The target, a polymerase beta nucleotidyltransferase domain-containing protein from the Patescibacteria group (possibly just one domain of it): MLNKNIIGQINKIVFRFLDPKRDKVFIFGSRASDKAMKFSDIDIGIETKRKIRGSTIEEIKELFEESDIPYTVDVVDFSDVSDKFKKVAKQKVIYLN

The starting design, a 63-residue minibinder: NIEALMGRPSFKGLSREEKRLVREERLRRNIAEKKRTGSASPFMIARYERQLARMVAKRKALA

A model of the two together, with the target as the first chain:
């Protein structure tokens, strides 16, 4: 389980670019499903009703790379993934907002 | 030496470069493990590999 300090840092970074009242942000993958290794990556999913620019996604990723978070963080725009992937990935998620 | 850093749960006291090196190697090892165990989809593996490639390129550009 990620500690609250790391969750807080994730929230601060993502919501500099996203709107917590309009956009849904969640953890998926191994960290959502009790399959995490000690240093497992963090997979962040984004669901929005609007188009998010690819440059915005890259800026968020760059902020994670420059942060003190001791894991690699990936950010996935779920408007850009297949319905099949979305259905599988969302079987277990942890919403940040 | 990167092996001395790989077990650390905290980046306290690490330089920016040391943080990059640890994240890069952890990602590399995580990708290898996910491939070995089949625990990540091909879509996610491709994403992780692109992220690793970007980190490697940044390290070489800063060298």
């Amino acid at each position: 389980m990620l500690n609250k300090n790391i969750i807080g840092q994730i929230n601060k970074i993502v919501f500099r670019f996203l709107d917590p009242k309009r956009d849904k942000v969640f953890i998926f993958g191994s960290r959502a499903s009790d399959k995490a290794m000690k240093f497992s990556d963090i997979d962040i999913g984004i669901e929005t009703k609007r188009k998010i620019r690819g440059s915005t996604i890259e800026e968020i990723k760059e902020l994670f790379e420059e942060s003190d978070i001791p894991y690699t963080v990936d950010v996935v725009d779920f408007s850009d993934v297949s319905d099949k992937f979305k259905k599988v990935a969302k079987q277990k998620v942890i919403y940040l907002n | 030496n990167i092996e001395a850093l790989m077990g650390r749960p905290s980046f306290k006291g690490l330089s920016r470069e040391e943080k990059r090196l640890v994240r890069e190697e952890r990602l590399r090892r995580n990708i290898a493990e996910k491939k070995r165990t089949g625990s990540a989809s091909p879509f996610m593996i491709a994403r992780y590999e692109r992220q690793l490639a970007r980190m490697v390129a940044k390290r070489k550009a800063l060298a």

All structures and binding outcomes here were computed, and none was measured.

The site combined loops, strands and helices, and was rich in acidic residues. The binder's first helix lay across two target loops, one carrying Phe39 and Asp41, the other running from Ser67 to Thr72, which the binder's N-terminal loop also reached. The second helix covered the target's strand residues Asp43, Asp74 and Val76, with Phe28 and Phe85 near one end and Glu58 and Glu66 near the other. Each mutant was made from, and compared with, the best design so far, called the parent sequence.

## Mutant 1: Pro9His

Pro9, in the binder's loop, only grazed target Phe39 and Pro70. Pro9His was predicted to be neutral for binding and was not kept. The histidine rested against target Lys38 and Phe39, but the salt bridge from binder Lys58 to target Glu66 disappeared, so gains and losses may have cancelled.

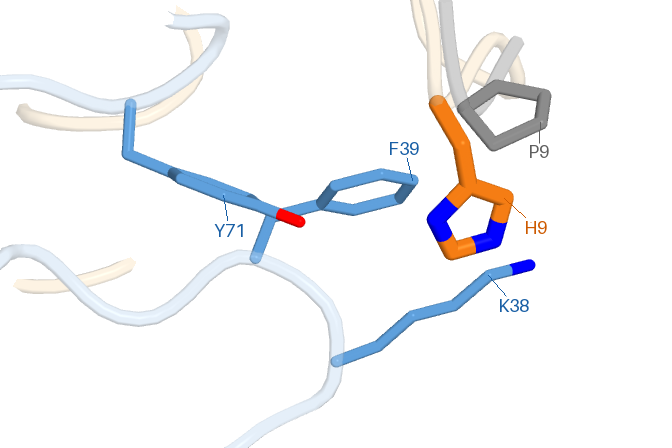
Pro9His beside target Lys38, Phe39 and Tyr71, with the old side chain in gray, the new one in orange and target residues in blue. Here and below, any dashes link polar atoms that lie close in one sampled model; a bond that most other predictions lack is treated as absent in the text.

## Mutant 2: Asn30Lys

Asn30, in the first helix, hydrogen-bonded to target Asp41 and the backbone of Phe39. Given Asn30Lys, predicted binding dropped, and the parent sequence stayed. The mutant could not be placed reliably on the target, so no contacts explained the loss. A nearby aspartate was evidently not enough to make lysine useful.

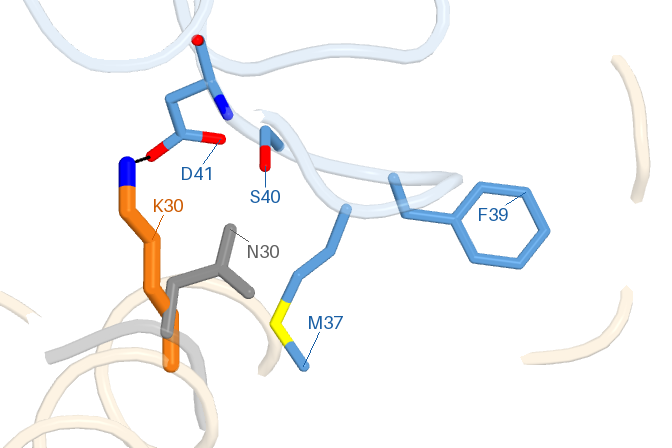
Asn30Lys with target Met37, Phe39, Ser40 and Asp41.

## Mutant 3: Arg8Lys and Phe43Leu

Binder loop residue Arg8 brushed target Phe39, while Phe43 in the second helix sat against target Val81 and Phe85. With Arg8Lys and Phe43Leu installed, the design was modelled as an equivalent binder, and neither was retained. Lys8 remained peripheral, and Leu43 met target Lys84 and Phe85. Both swaps preserved the side chain's general character, which probably explained the tolerance.

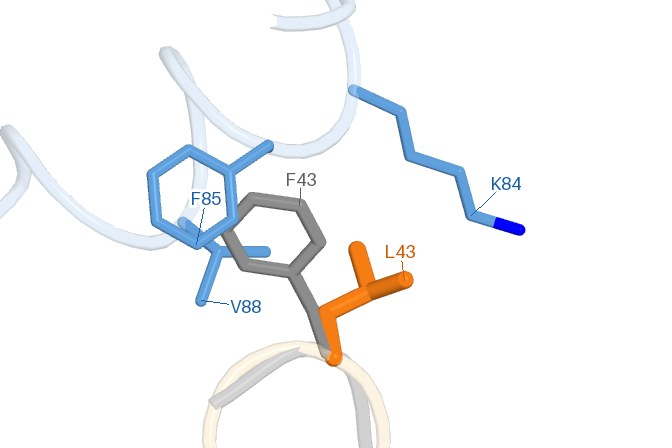
Phe43Leu near target Lys84, Phe85 and Val88, with the old binder superimposed on the new pose.

## Mutant 4: Arg26Met and Phe43Tyr

Arg26, in the first helix, lay against target Phe39 and hydrogen-bonded to the backbone of Pro70; binder Phe43 touched target Val81 and Phe85. What Arg26Met and Phe43Tyr produced was tighter predicted binding, and the pair entered the parent sequence.

Met26 contacted target Phe39 and Tyr71, and Tyr43 stayed on Phe85. The binder's loop also engaged: Met6 reached target Phe39, Lys12 met target Asp68, and Phe11 formed a main-chain hydrogen bond with that aspartate. A flexible, nonpolar methionine plausibly suited the aromatic rings, although neither mutation was tested alone.

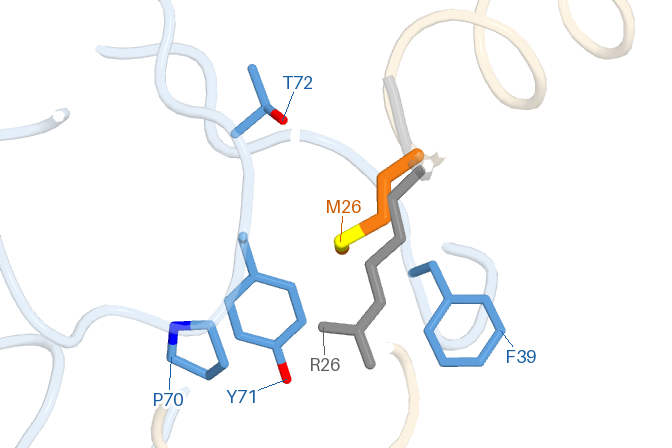
Arg26Met among target Phe39, Pro70, Tyr71 and Thr72.

## Mutant 5: Arg20Tyr and Asn30His

In the first helix, Arg20 had no consistent partner, while Asn30 hydrogen-bonded to target Asp41 and the Phe39 backbone. The double mutant came out with no predicted gain or loss and was set aside. Tyr20 packed against and hydrogen-bonded to target Glu65, whereas His30 lay on target Ser40 and Asp41 without the asparagine's hydrogen bonds. One change may have offset the other.

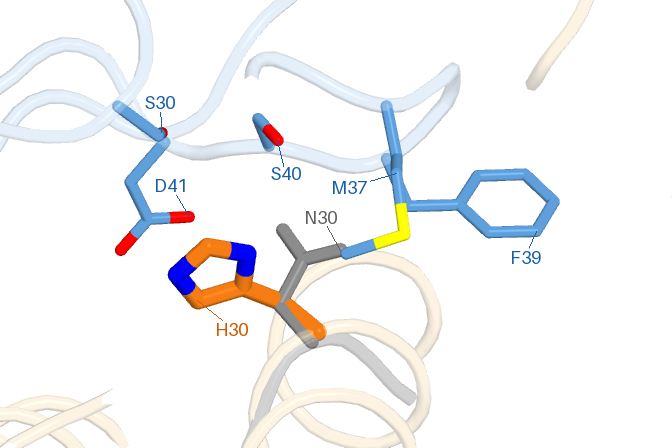
Asn30His with target Ser30, Met37, Phe39, Ser40 and Asp41.

## Mutant 6: Met6Ala

Met6, in the binder's loop, leaned on target Phe39. The computed result for Met6Ala was weaker binding, so methionine stayed. Alanine still reached Phe39, but a lone methyl group presumably covered less of the ring.

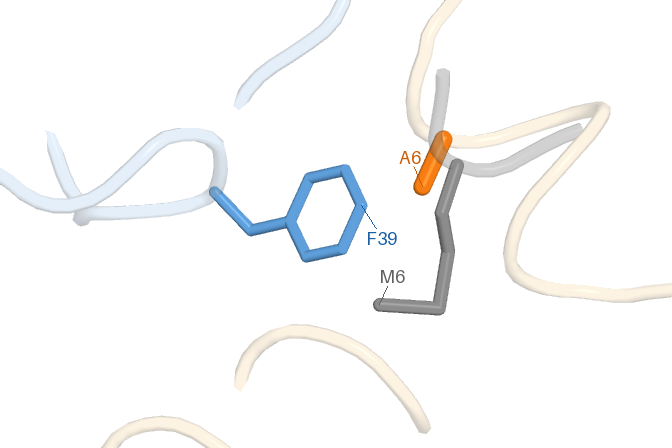
Met6Ala next to target Phe39.

## Mutant 7: Met6Ile and Asn30His

Binder Met6 touched target Phe39, and Asn30 still held its hydrogen bonds to the same target loop. Together, Met6Ile and Asn30His were favorable for predicted binding, and both were carried forward.

Ile6 contacted target Lys38 as well as Phe39, and His30 sat on target Ser40 and Asp41. Binder Arg29 and Glu33 also closed around Phe39, and binder Lys34 hydrogen-bonded to target Ser30. Fuller burial of Phe39 was a likely contributor, but the credit could not be divided between the mutations.

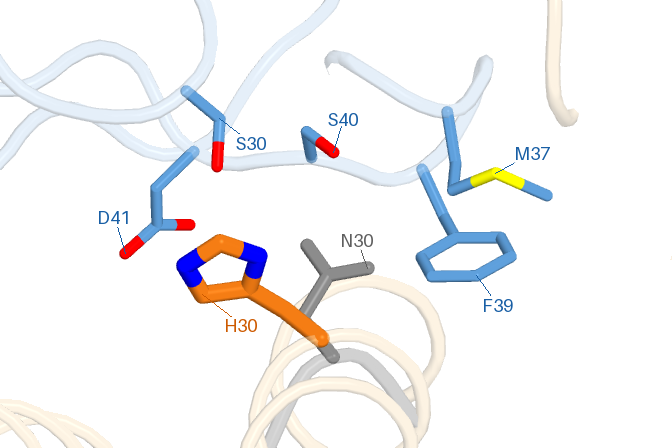
Asn30His alongside target Ser30, Met37 and Phe39 to Asp41.

## Mutant 8: Arg29Trp

Arg29, in the first helix, now flanked target Phe39. Modelled binding fell with Arg29Trp, and the mutation was discarded. The tryptophan found no stable contact with the target. Its rigid ring probably could not follow the path of the flexible arginine.

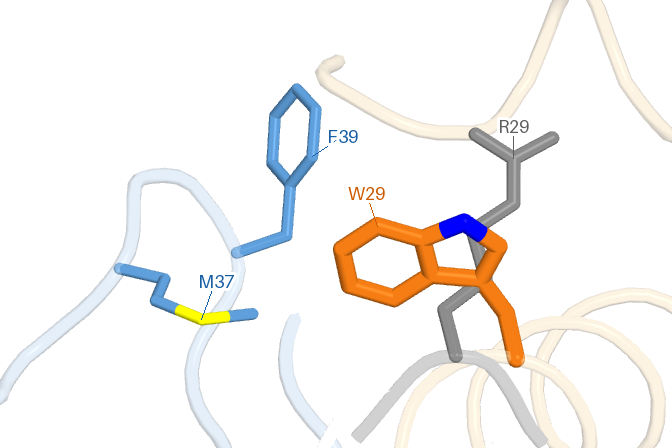
Arg29Trp with target Met37 and Phe39.

## Mutant 9: Arg20Tyr

Binder Arg20 still lacked a regular contact with the target. With Arg20Tyr alone installed, the design was predicted to be a superior binder and became the parent sequence.

Tyr20 lay against target Glu65 and hydrogen-bonded to it, while binder Arg54 gained a salt bridge to target Glu58. Tyrosine likely helped by offering both a packing surface and a hydroxyl. It had been part of a neutral pair in mutant 5, but here His30 and Ile6 were already present, so the comparison isolated its effect.

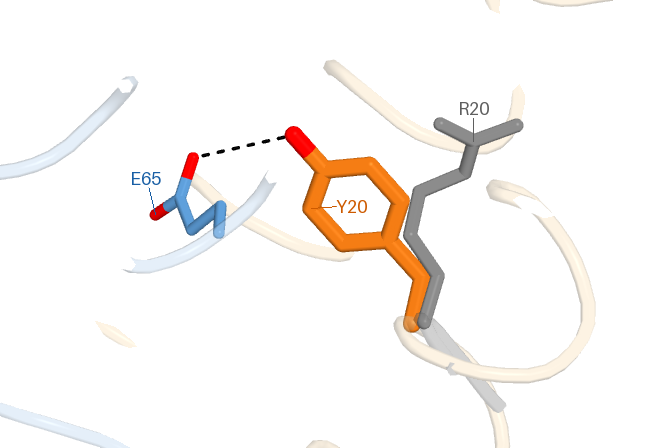
Arg20Tyr beside target Glu65.

## Mutant 10: Pro9Ser

Binder loop residue Pro9 made only glancing contact with the target's own Ile6 and Pro70. Pro9Ser produced unaltered binding in the prediction and was not adopted. Serine skimmed the same residues, suggesting, as histidine had, that little depended on this position.

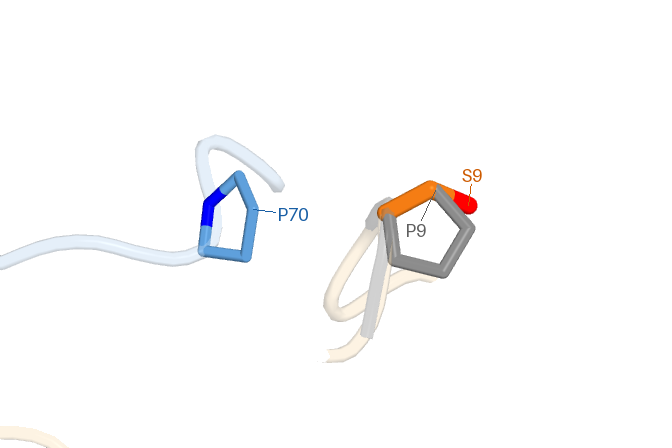
Pro9Ser near target Pro70.

## Mutant 11: Phe11Leu

Phe11, in the binder's loop, rested on target Asp68 and Pro70, with its backbone hydrogen-bonded to that of Asp68. The Phe11Leu variant was one to drop, as it was expected to bind worse. Leucine kept those interactions and even added target Ile69, so the contacts did not readily explain the result. A broad, flat ring may simply have fitted the proline better.

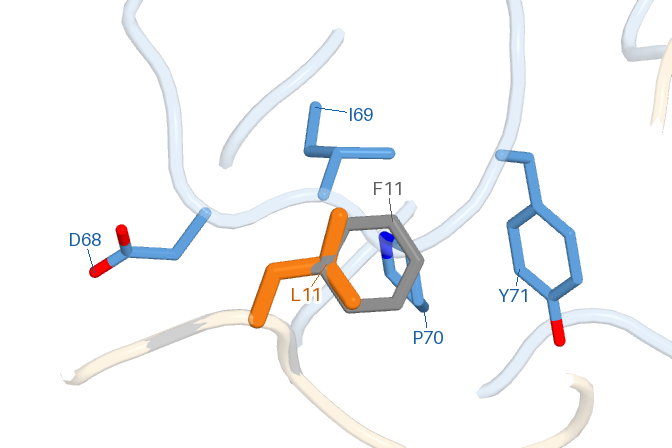
Phe11Leu against target Asp68, Ile69, Pro70 and Tyr71.

## Mutant 12: Phe11Asp

Phe11Asp replaced the same ring, lying on target Asp68 and Pro70, with a short acidic side chain. Computed binding was far weaker, and phenylalanine remained. No dependable bound structure emerged. Loss of nonpolar surface, compounded by repulsion from Asp68, was a reasonable guess at why aspartate fared worse than leucine.

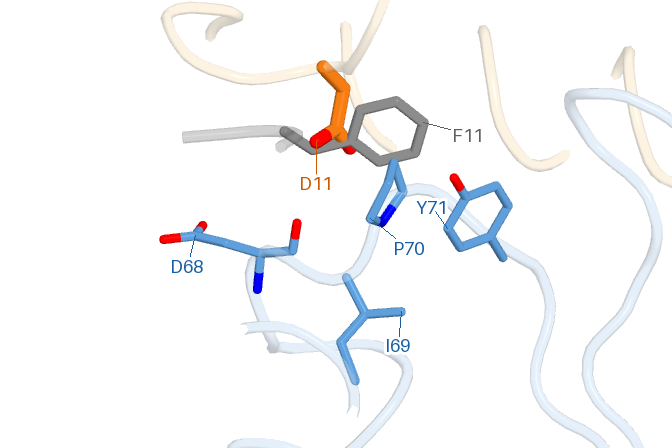
Phe11Asp with the target loop from Asp68 to Tyr71.

## Mutant 13: Leu27Thr

Leu27, in the first helix, scarcely reached target Asp41 and Thr72. Leu27Thr was favorable for modelled binding and joined the parent sequence. Threonine hydrogen-bonded to both residues and packed against Asp41, while binder Tyr48 and Gln51 settled onto target Asp43 and Thr72, respectively. A small hydroxyl-bearing side chain apparently suited this polar gap, bridging the target's loops as leucine could not.

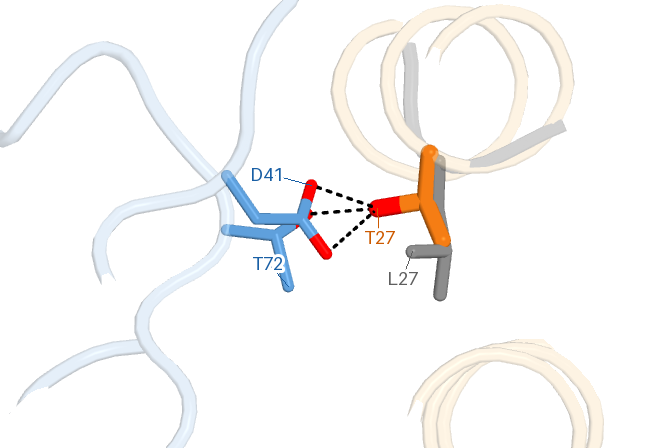
Leu27Thr with target Asp41 and Thr72.

## Mutant 14: Arg16Lys and Arg23Lys

In the first helix, Arg16 lightly touched target Glu66, while Arg23 hydrogen-bonded to the target backbone at Glu65, Ser67, Ile69 and Tyr71. Given Arg16Lys and Arg23Lys, predicted binding declined, and both arginines stayed.

Lys16 gained a salt bridge to Glu66. Lys23 kept much of the backbone network and added target Phe64, but lost the hydrogen bond to Tyr71 and the packing on Glu65. Arginine's planar guanidinium may have matched the loop's carbonyls better, though the pairing left the cause uncertain.

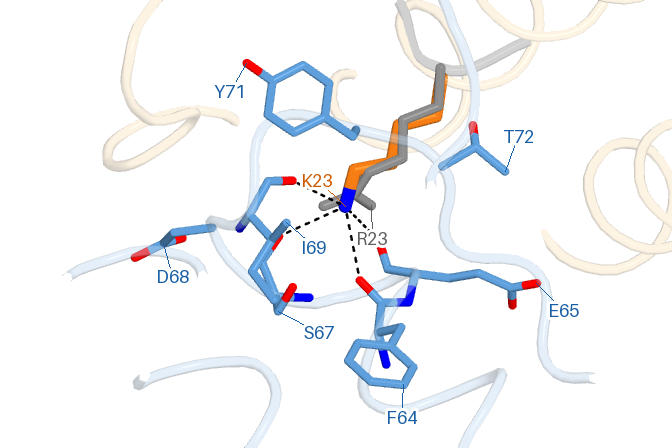
Arg23Lys with target Phe64, Glu65, Ser67, Ile69, Tyr71 and their neighbors.

## Mutant 15: Arg47Tyr

Arg47, in the second helix, formed a salt bridge with target Asp74, hydrogen-bonded to the Val75 backbone and touched Val76, although it sat near the target's like-charged Lys61. With Arg47Tyr installed, the design was a far inferior binder in the prediction and was rejected.

Tyrosine hydrogen-bonded to target Asp43 and Asp74 and contacted Phe28, Val76 and Phe85. However, the salt bridge and backbone bond were gone, and binder Tyr43 and Ile6 came off target Phe85 and Phe39, respectively. The new contacts seemingly could not replace a charged anchor.

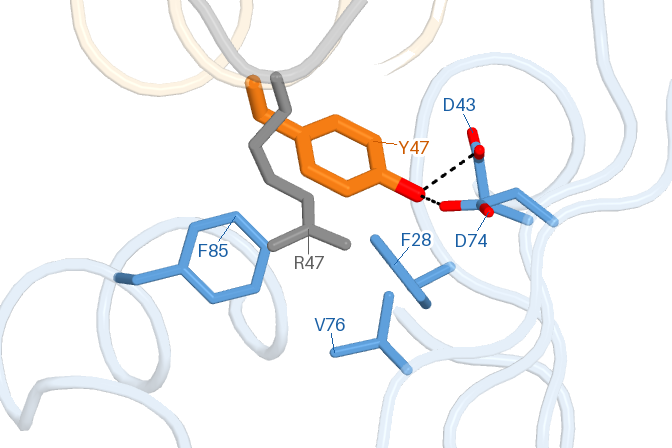
Arg47Tyr among target Phe28, Asp43, Asp74, Val76 and Phe85, with the old binder overlaid on the new pose.

## Mutant 16: Met26Phe

Met26, in the first helix, nestled against target Phe39 and Tyr71. What Met26Phe produced was much weaker predicted binding, so the parent sequence stood. The bound arrangement was too uncertain to interpret, but a rigid ring may have been too bulky where methionine could bend.

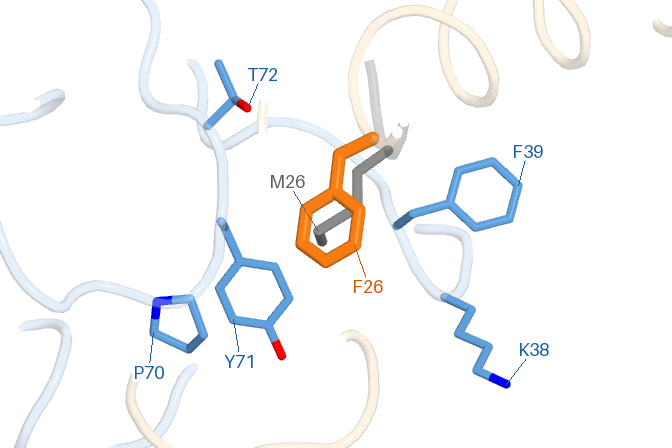
Met26Phe with target Lys38, Phe39, Pro70, Tyr71 and Thr72.

## Mutant 17: Lys19Arg and Met26Phe

Lys19, in the first helix, formed a salt bridge with target Asp68 and hydrogen-bonded to the backbone of Glu66 and Ser67; binder Met26 lay on target Phe39 and Tyr71. The Lys19Arg and Met26Phe variant was a discard, predicted to bind far worse.

Arg19 lost the salt bridge. Phe26 reached target Lys38, Phe39 and Tyr71, but binder Ile6 left Lys38 and Phe39, and binder Phe11 lost its backbone bond to Asp68. The ring may have displaced the binder's loop. Since Met26Phe alone had caused a large predicted loss, the effect of Lys19Arg remained unclear.

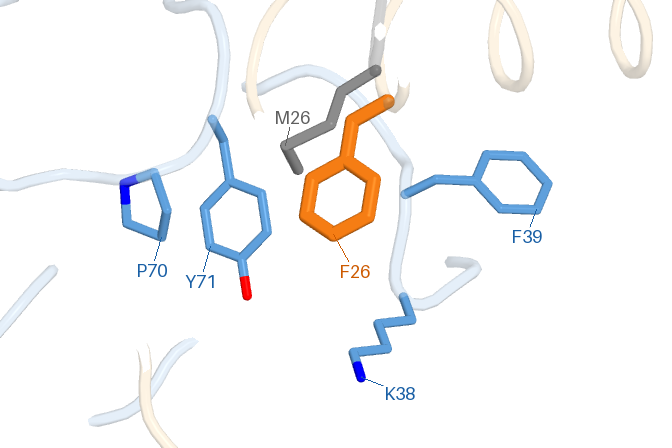
Met26Phe beside target Lys38, Phe39, Pro70 and Tyr71.

## Mutant 18: Ile6Gln

Ile6, in the binder's loop, covered target Lys38 and Phe39. The computed outcome for Ile6Gln was far weaker binding, and isoleucine was retained. Glutamine touched only Phe39, while binder Met26 lost that ring and Thr27 lost its hydrogen bond to target Asp41. Taken with the alanine result, this suggested that position 6 needed both bulk and nonpolar character.

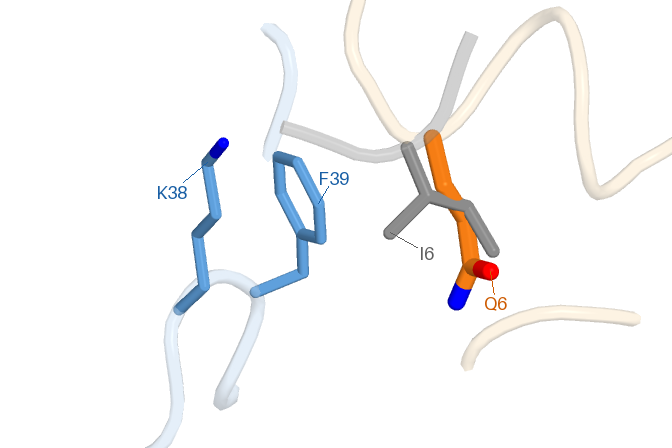
Ile6Gln next to target Lys38 and Phe39.

## The best design and its lessons

The best design overall: NIEALIGRPSFKGLSREEKYLVREEMTRRHIAEKKRTGSASPYMIARYERQLARMVAKRKALA

It carried Met6Ile, Arg20Tyr, Arg26Met, Leu27Thr, Asn30His and Phe43Tyr. Its predicted binding was far better than that of the starting design, and its interface was modelled with confidence.

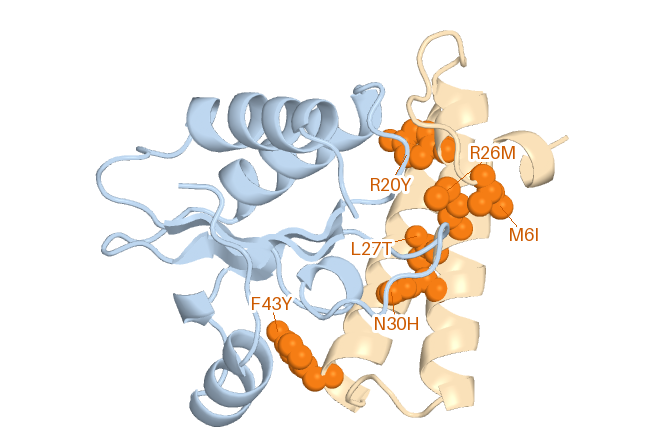
The whole final complex, with the target in pale blue, the binder in pale orange and side chains that differ from the start as orange spheres.

The predictions favored well-fitted nonpolar side chains on the target's loops: isoleucine at binder position 6 and flexible methionine at 26 around target Phe39, with Arg29 alongside, and phenylalanine at 11 against target Pro70. At polar spots they favored hydroxyl groups, with tyrosine at 20 for target Glu65 and threonine at 27 for target Asp41 and Thr72. Arginine was preferred at 47 for target Asp74 and, less certainly, at 23 for the target's loop backbone. Binder His30 and Tyr43 were compatible with this interface, though never tested singly, and position 9 was tolerant.

The predictions argued against small or polar residues at binder position 6, leucine and especially aspartate at 11, lysine at 30, and aromatic rings in place of the flexible side chains at 26, 29 and 47. New contacts were generally a poor trade when they came at the cost of the packing around target Phe39 or the salt bridge to target Asp74.